Biochemist: The site on Tae4, a type VI secretion amidase effector, mixes tyrosine rings and small alanines with charged side chains and exposed backbone. How does a nanobody complement all of that at once?

The target sequence is: MRPSFHKLSSNFYSATAYMPNYLSGDKLYDEVGLSYQGLIKQNAAYANTCATRMSLALLKSGIIFDGRLQIKSGKFKGRYLETGAKLLADQLMRPSVFGKPKIYRPNNFSNQVLGSKGVVLFWKIDGYGGGHIDLIDSTNVDNDAECSSACYYDCREIWFWELK

The starting nanobody is: QVQLQESGGGLVQPGGSLRLSCAASGFTSSIVVFSWVRQAPGEGREWVSSILTDDNSTYYDDSVKGRFTIARDNVKNTLYLLMDSLKSDDTAVYYCTTHPGDPDDDGGPGVWGQGTQVTVSS

This is the structural model for those sequences.
Amino acid sequence: MRPSFHKLSSNFYSATAYMPNYLSGDKLYDEVGLSYQGLIKQNAAYANTCATRMSLALLKSGIIFDGRLQIKSGKFKGRYLETGAKLLADQLMRPSVFGKPKIYRPNNFSNQVLGSKGVVLFWKIDGYGGGHIDLIDSTNVDNDAECSSACYYDCREIWFWELK
Amino acid sequence: QVQLQESGGGLVQPGGSLRLSCAASGFTSSIVVFSWVRQAPGEGREWVSSILTDDNSTYYDDSVKGRFTIARDNVKNTLYLLMDSLKSDDTAVYYCTTHPGDPDDDGGPGVWGQGTQVTVSS
């Protein structure tokens, strides 16, 4: 069952320092009892926090899903984060969670989602090779995903779950 | 494709200084982290330092904190490691590296340079 966009976005920490809902990676992981530096030392890929931010927003929105990184303190102690963007998107694809997304090619995505809002996955971003999961709100000015233009135009495919 | 090439290694005396460079080509703005990792003979790889591309926040292993400085030049697409107060224990091949996504995503292996040798010896 999909949450409203408002509920999910109100629980979402931005990775962009000038945004009012900004939270640094250090403080994001402190909230869940983990060490950002300790994770980066273990595997530098943990520097990417997009799936963690989405996981935590989903948990705060009452969404049930599986993950691989256990929360060690705070409200959700013992619950799990999914830190992989594609792996989290695979969880969302389950009928009991969000169900099937609409899948787009980069060249037609932005025009086809005008007036919509929801959760996006950009998969196989050129030069990066991985994914990015985020919120977008195409009903408002400047609510693009916190990702480069390569996300929108130079990836293999884009998954989108519309939220009301 | 992203490619990384290190330079600036060499032989120095204990207490000396070196600056390593890592030239990056084929970059996209989607890369979120650059790291230095080193490997001494007969040892596993050891993380040294990382820098985030969004706000240039820096992180250091305790063994190098206060002696090493990681930095980035966005205009030149170059990563640096400034090494001061070098010790014999710092002798290693130094690699710059980045990773193509979240942990355990099928984004492929990390991107690594070929390495540059640093030798700290009397």

Structural biologist: Every structure and outcome here reflects a computational prediction of the interface rather than a bench measurement. Numbering runs sequentially along each chain, without an antibody scheme.

Biochemist: The first step combines L52→A in CDR2 with P100→M in CDR3. The leucine rests against target Y36, the proline against target Y128. What happens?

Structural biologist: The pair ranks far worse than the start, with no reliable placement on the target. Either a shortened hydrophobic contact or a loosened loop could be responsible.

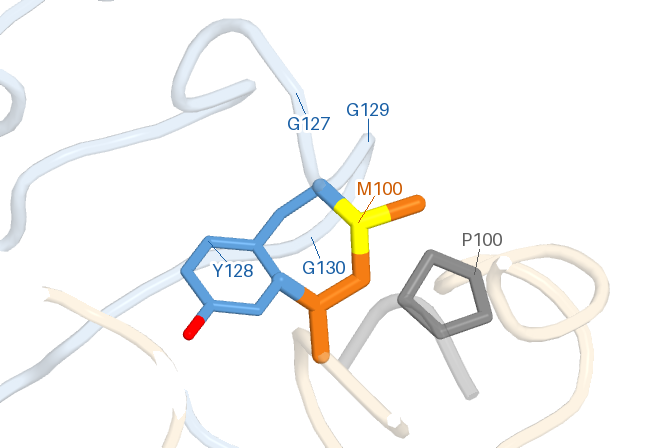
P100→M beside target G127, Y128, G129 and G130, with the old side chain gray, the new one orange and target residues blue. In every panel, a dashed line is a polar contact in that particular model; the description keeps to bonds found in a majority of the models.

Biochemist: What about L52→H alone, at that contact with target Y36?

Structural biologist: It is predicted to diminish binding sharply. No dependable pose emerges, so I can only infer that a polar ring replaces leucine's aliphatic surface poorly.

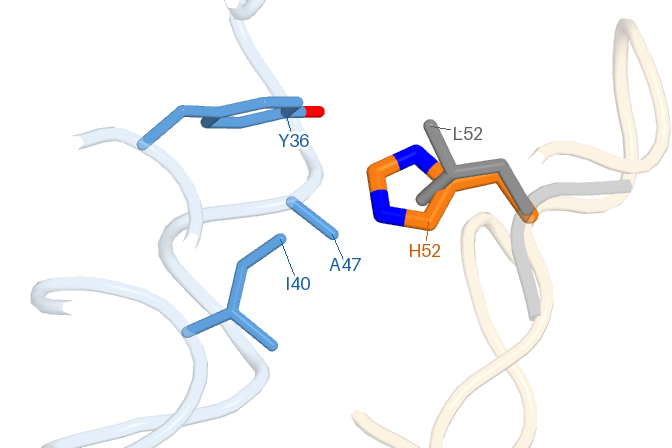
L52→H, overlaid on the earlier pose, with target Y36, I40 and A47.

Biochemist: Next is G101→W in CDR3, where glycine grazes target A45, N48, Y128 and G130.

Structural biologist: That ranks much worse, and the docking becomes uncertain. The loop probably passes too close to the target to accommodate an indole.

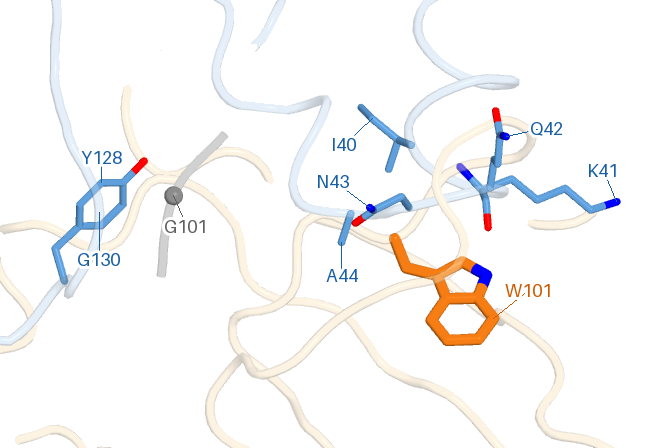
G101→W, overlaid on the earlier pose, with target I40 through A44, Y128 and G130.

Biochemist: And V32→G with D102→G? In CDR1, V32 meets target A47 and N48. In CDR3, D102 lies against target G84 and A85, hydrogen-bonding to N48 and the A85 backbone.

Structural biologist: Together they rank far worse. G32 makes no lasting contact, G102 only brushes target A45, N48 and T83, and binder S30 and V33 lose some packing. New contacts elsewhere apparently fail to compensate, but this step cannot separate the substitutions.

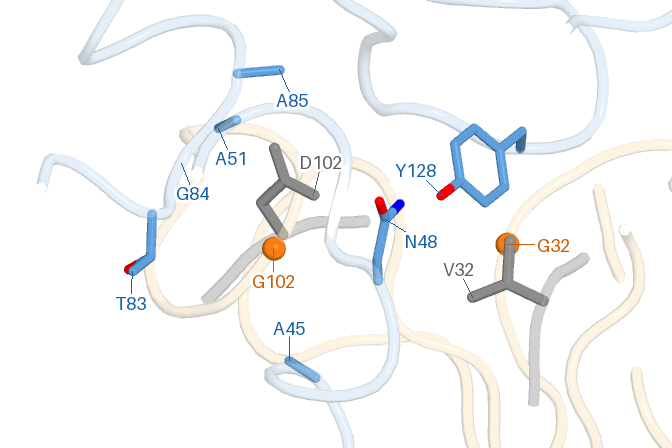
V32→G and D102→G near target A45, N48, T83, G84 and A85.

Biochemist: Suppose L52→W, at target Y36, accompanies D102→S, at target N48, G84 and A85?

Structural biologist: Predicted binding falls steeply, leaving no trustworthy pose. Tryptophan may be too bulky, though the serine could contribute.

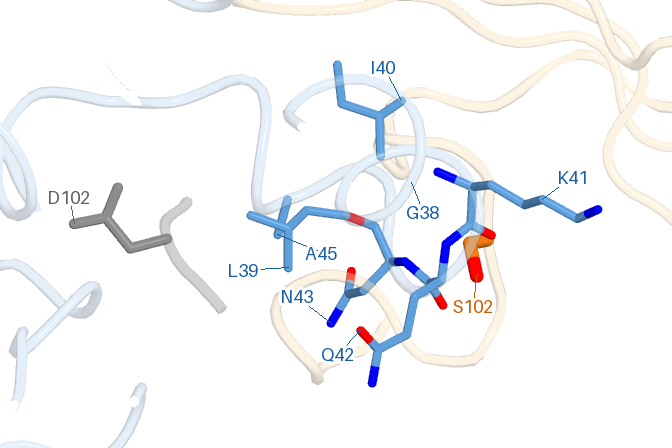
D102→S, overlaid on the earlier pose, with target G38 through N43 and A45.

Biochemist: How does D102→I fare alone, replacing the hydrogen-bond partner of target N48 and A85?

Structural biologist: It ranks worse. Isoleucine merely skims target N43 and R68, while binder S30, V32 and Y59 lose some packing. A branched hydrophobe may fit this polar spot badly and shift the nanobody.

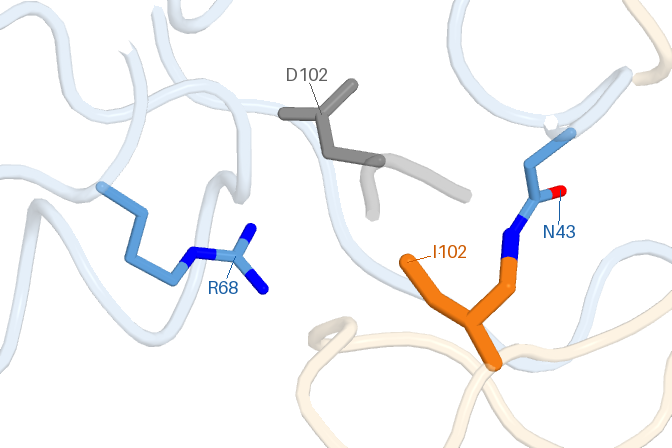
D102→I near target N43 and R68, with the old binder overlaid on the new pose.

Biochemist: Y59 in CDR2 lies against target D26, Y36 and Q37, and hydrogen-bonds to D26. What does Y59→S do?

Structural biologist: It is predicted to diminish binding greatly, and the complex has no settled arrangement. Serine probably cannot span the surface that the ring covers.

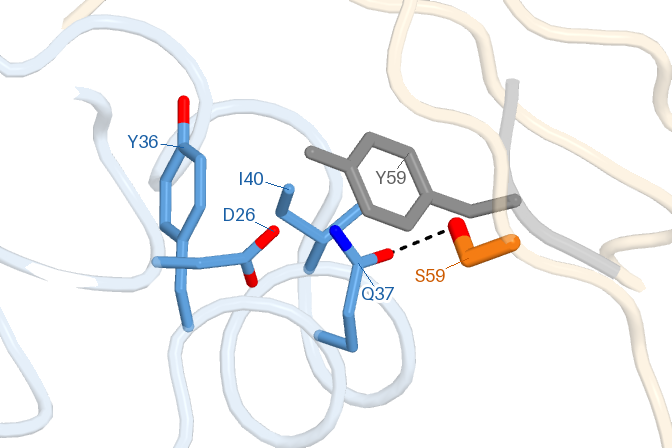
Y59→S with target D26, Y36, Q37 and I40.

Biochemist: Then comes L52→F, again at the contact with target Y36.

Structural biologist: This ranks far worse, without a credible pose. Phenylalanine is hydrophobic too, so size or shape seems to matter here.

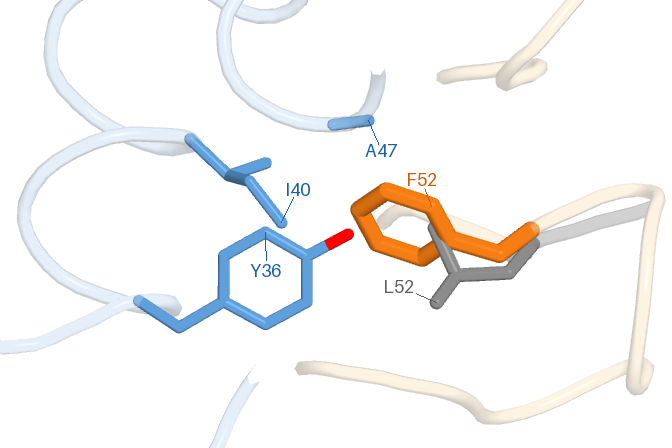
L52→F, overlaid on the earlier pose, with target Y36, I40 and A47.

Biochemist: What of L52→I with P103→I? Leucine touches target Y36, and the CDR3 proline touches target A45 and Y46.

Structural biologist: The pair ranks better and becomes the current lead. I52 keeps the Y36 contact, while I103 holds A45 and Y46 and adds target N43 and T83. Binder D55 gains target Y22, and binder D104 trades packing against target R68 for contact with G84 and a hydrogen bond to the A85 backbone. Either isoleucine might improve the fit.

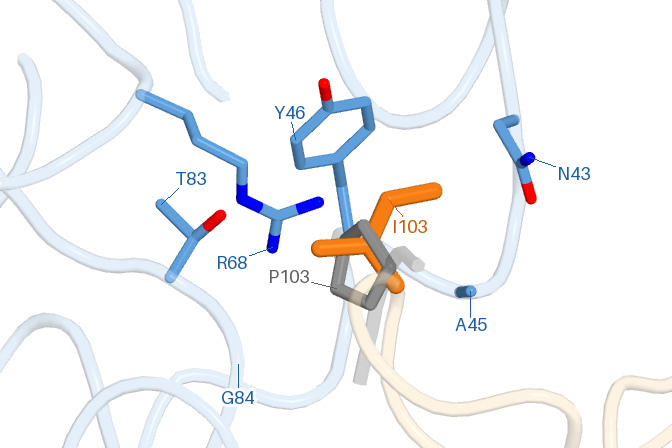
P103→I among target N43, A45, Y46, R68 and T83.

Biochemist: On that lead, I31→G removes a CDR1 side chain with no persistent target contact. Does it matter?

Structural biologist: The design ranks worse. G31 grazes target Y128, and binder F27 loses target D126, G127 and A150. I31 may support the loop's shape, positioning its neighbours.

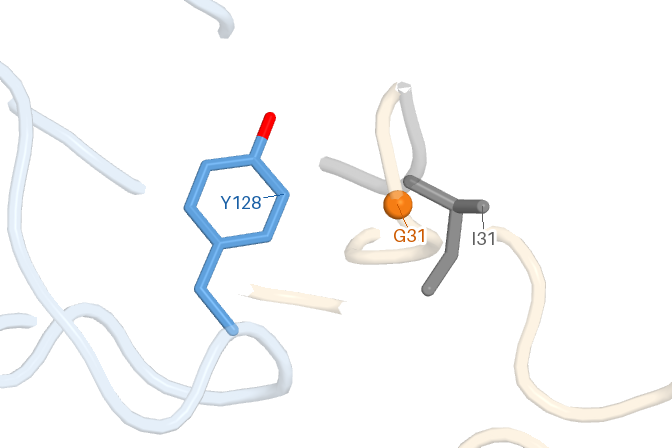
I31→G beside target Y128.

Biochemist: And Y59→D, where the ring still covers target D26, Y36 and Q37?

Structural biologist: It ranks far below the current lead and cannot be placed reliably. Losing the ring is the likely cost, perhaps compounded by repulsion from target D26.

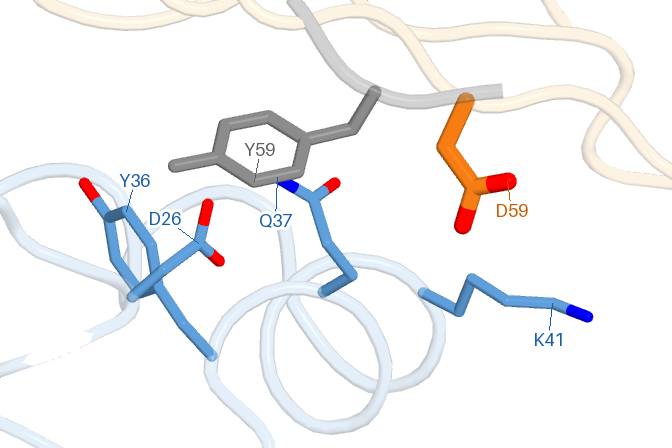
Y59→D with target D26, Y36, Q37 and K41.

Biochemist: Now G101→F with I103→Y. The glycine shares a backbone hydrogen bond with target Y128, and I103 contacts target N43, A45, Y46 and T83.

Structural biologist: These are predicted to diminish binding severely. F101 leans on target N48, but Y103 leaves the isoleucine's patch and only brushes target Y128. Added bulk plausibly displaces CDR3, though neither ring can be singled out.

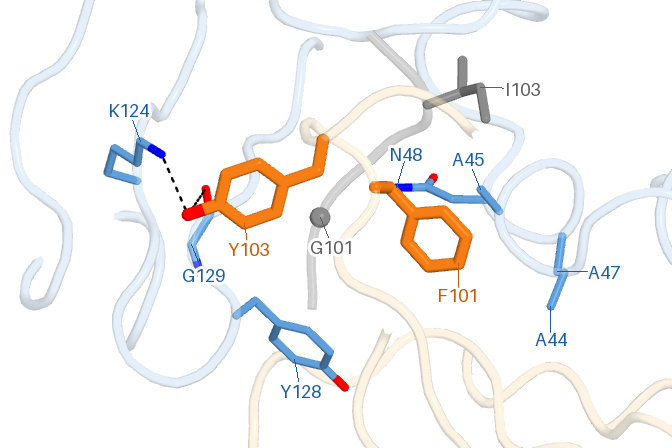
G101→F and I103→Y near target A45, N48 and Y128, with the old binder overlaid on the new pose.

Biochemist: What about D102→G by itself? Here aspartate touches target N48 and G84 and hydrogen-bonds to the A85 backbone.

Structural biologist: The ranking is about unchanged, so the lead keeps D102. Glycine makes only glancing contacts, but the I103 backbone hydrogen-bonds to target R68, and binder D106 gains target W123 and a salt bridge to K124. Those may compensate. This points toward V32→G as the earlier pair's problem, although the background differs.

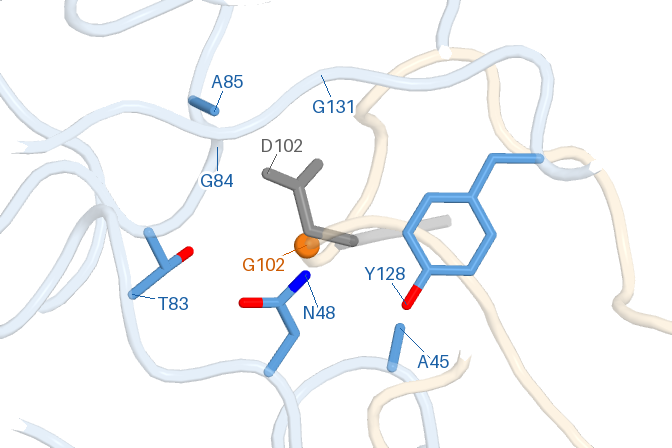
D102→G with target A45, N48, T83, G84 and A85.

Biochemist: S30 in CDR1 sits against target Y128 and hydrogen-bonds to target S148. What follows from S30→R?

Structural biologist: It is predicted to boost binding and joins the current lead. Arginine stays against Y128, but the S148 bond goes, as do binder F27's contacts with target D126, G127 and A150. A long cationic side chain may suit the aromatic ring, yet the contacts alone don't explain the gain.

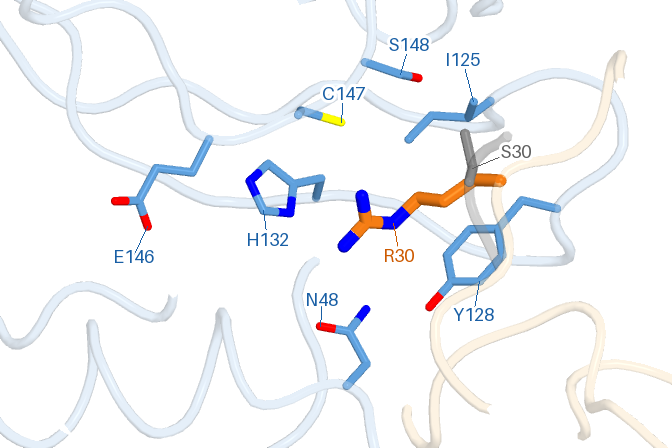
S30→R near target Y128, E146, C147 and S148.

Biochemist: I103→P restores proline where isoleucine meets target N43, A45, Y46 and T83. How does that compare?

Structural biologist: It ranks about level, and I103 stays. Proline loses N43, keeps the others and hydrogen-bonds through its backbone to target R68. That suggests L52→I drove the earlier paired gain, though R30 is now present too.

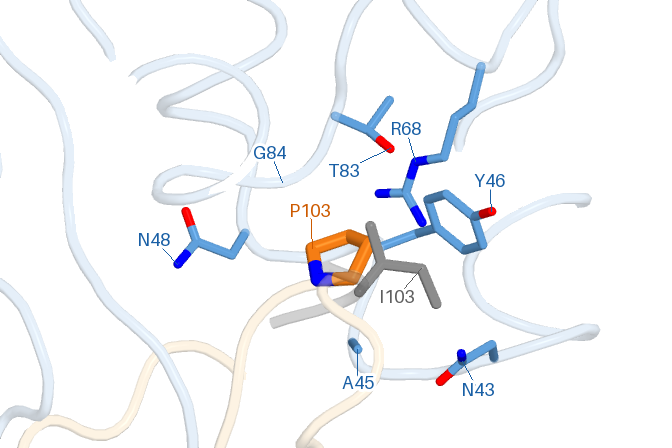
I103→P among target N43, A45, Y46, R68 and T83.

Biochemist: And R30→Y with S50→D? The arginine contacts target Y128, while S50 in CDR2 just reaches target I40.

Structural biologist: The combination ranks far worse, with no convincing pose. Burying a carboxylate near I40 could be costly, but so could replacing the arginine.

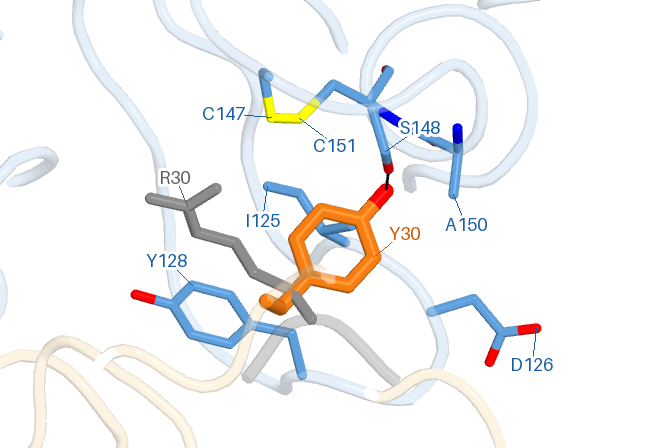
R30→Y near target I125, D126, Y128 and S148.

Biochemist: Which design comes out best overall?

Structural biologist: The one carrying S30→R, L52→I and P103→I. It ranks far better than the start, with a confidently predicted interface.

Its sequence is: QVQLQESGGGLVQPGGSLRLSCAASGFTSRIVVFSWVRQAPGEGREWVSSIITDDNSTYYDDSVKGRFTIARDNVKNTLYLLMDSLKSDDTAVYYCTTHPGDIDDDGGPGVWGQGTQVTVSS

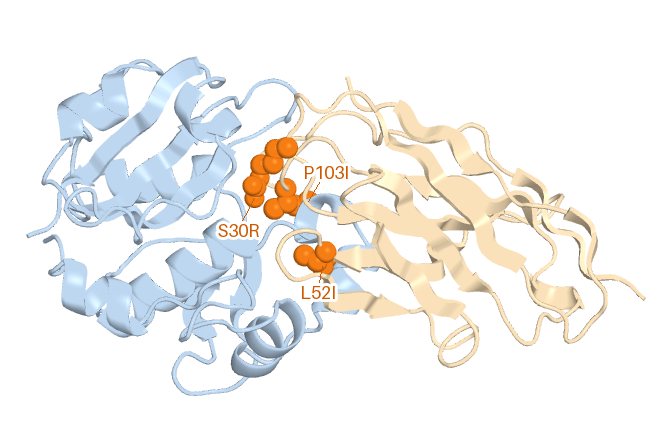
The final complex, with the target pale blue, the binder pale orange and the substituted side chains R30, I52 and I103 as orange spheres.

Biochemist: So what does this target want from a binder?

Structural biologist: Around target Y36, the predictions favor a branched aliphatic residue at binder position 52, apparently isoleucine, and tyrosine at 59. Framework W47 and D61 meet target K41 nearby, though neither is varied. In CDR1, they favor arginine at 30 against target Y128, isoleucine at 31, and probably valine at 32 against target A47 and N48.

In CDR3, they favor glycine at 101, aspartate or glycine at 102, and isoleucine or proline at 103 over target A45 and Y46. Binder D104 and D105, also unvaried, add hydrogen bonds to the target backbone at K86 and L87 and a salt bridge to K124, respectively.

The predictions argue against rings at 52, serine or aspartate at 59, bulk at 101, isoleucine at 102, and stripping the side chain from 31 merely because it lacks a target contact.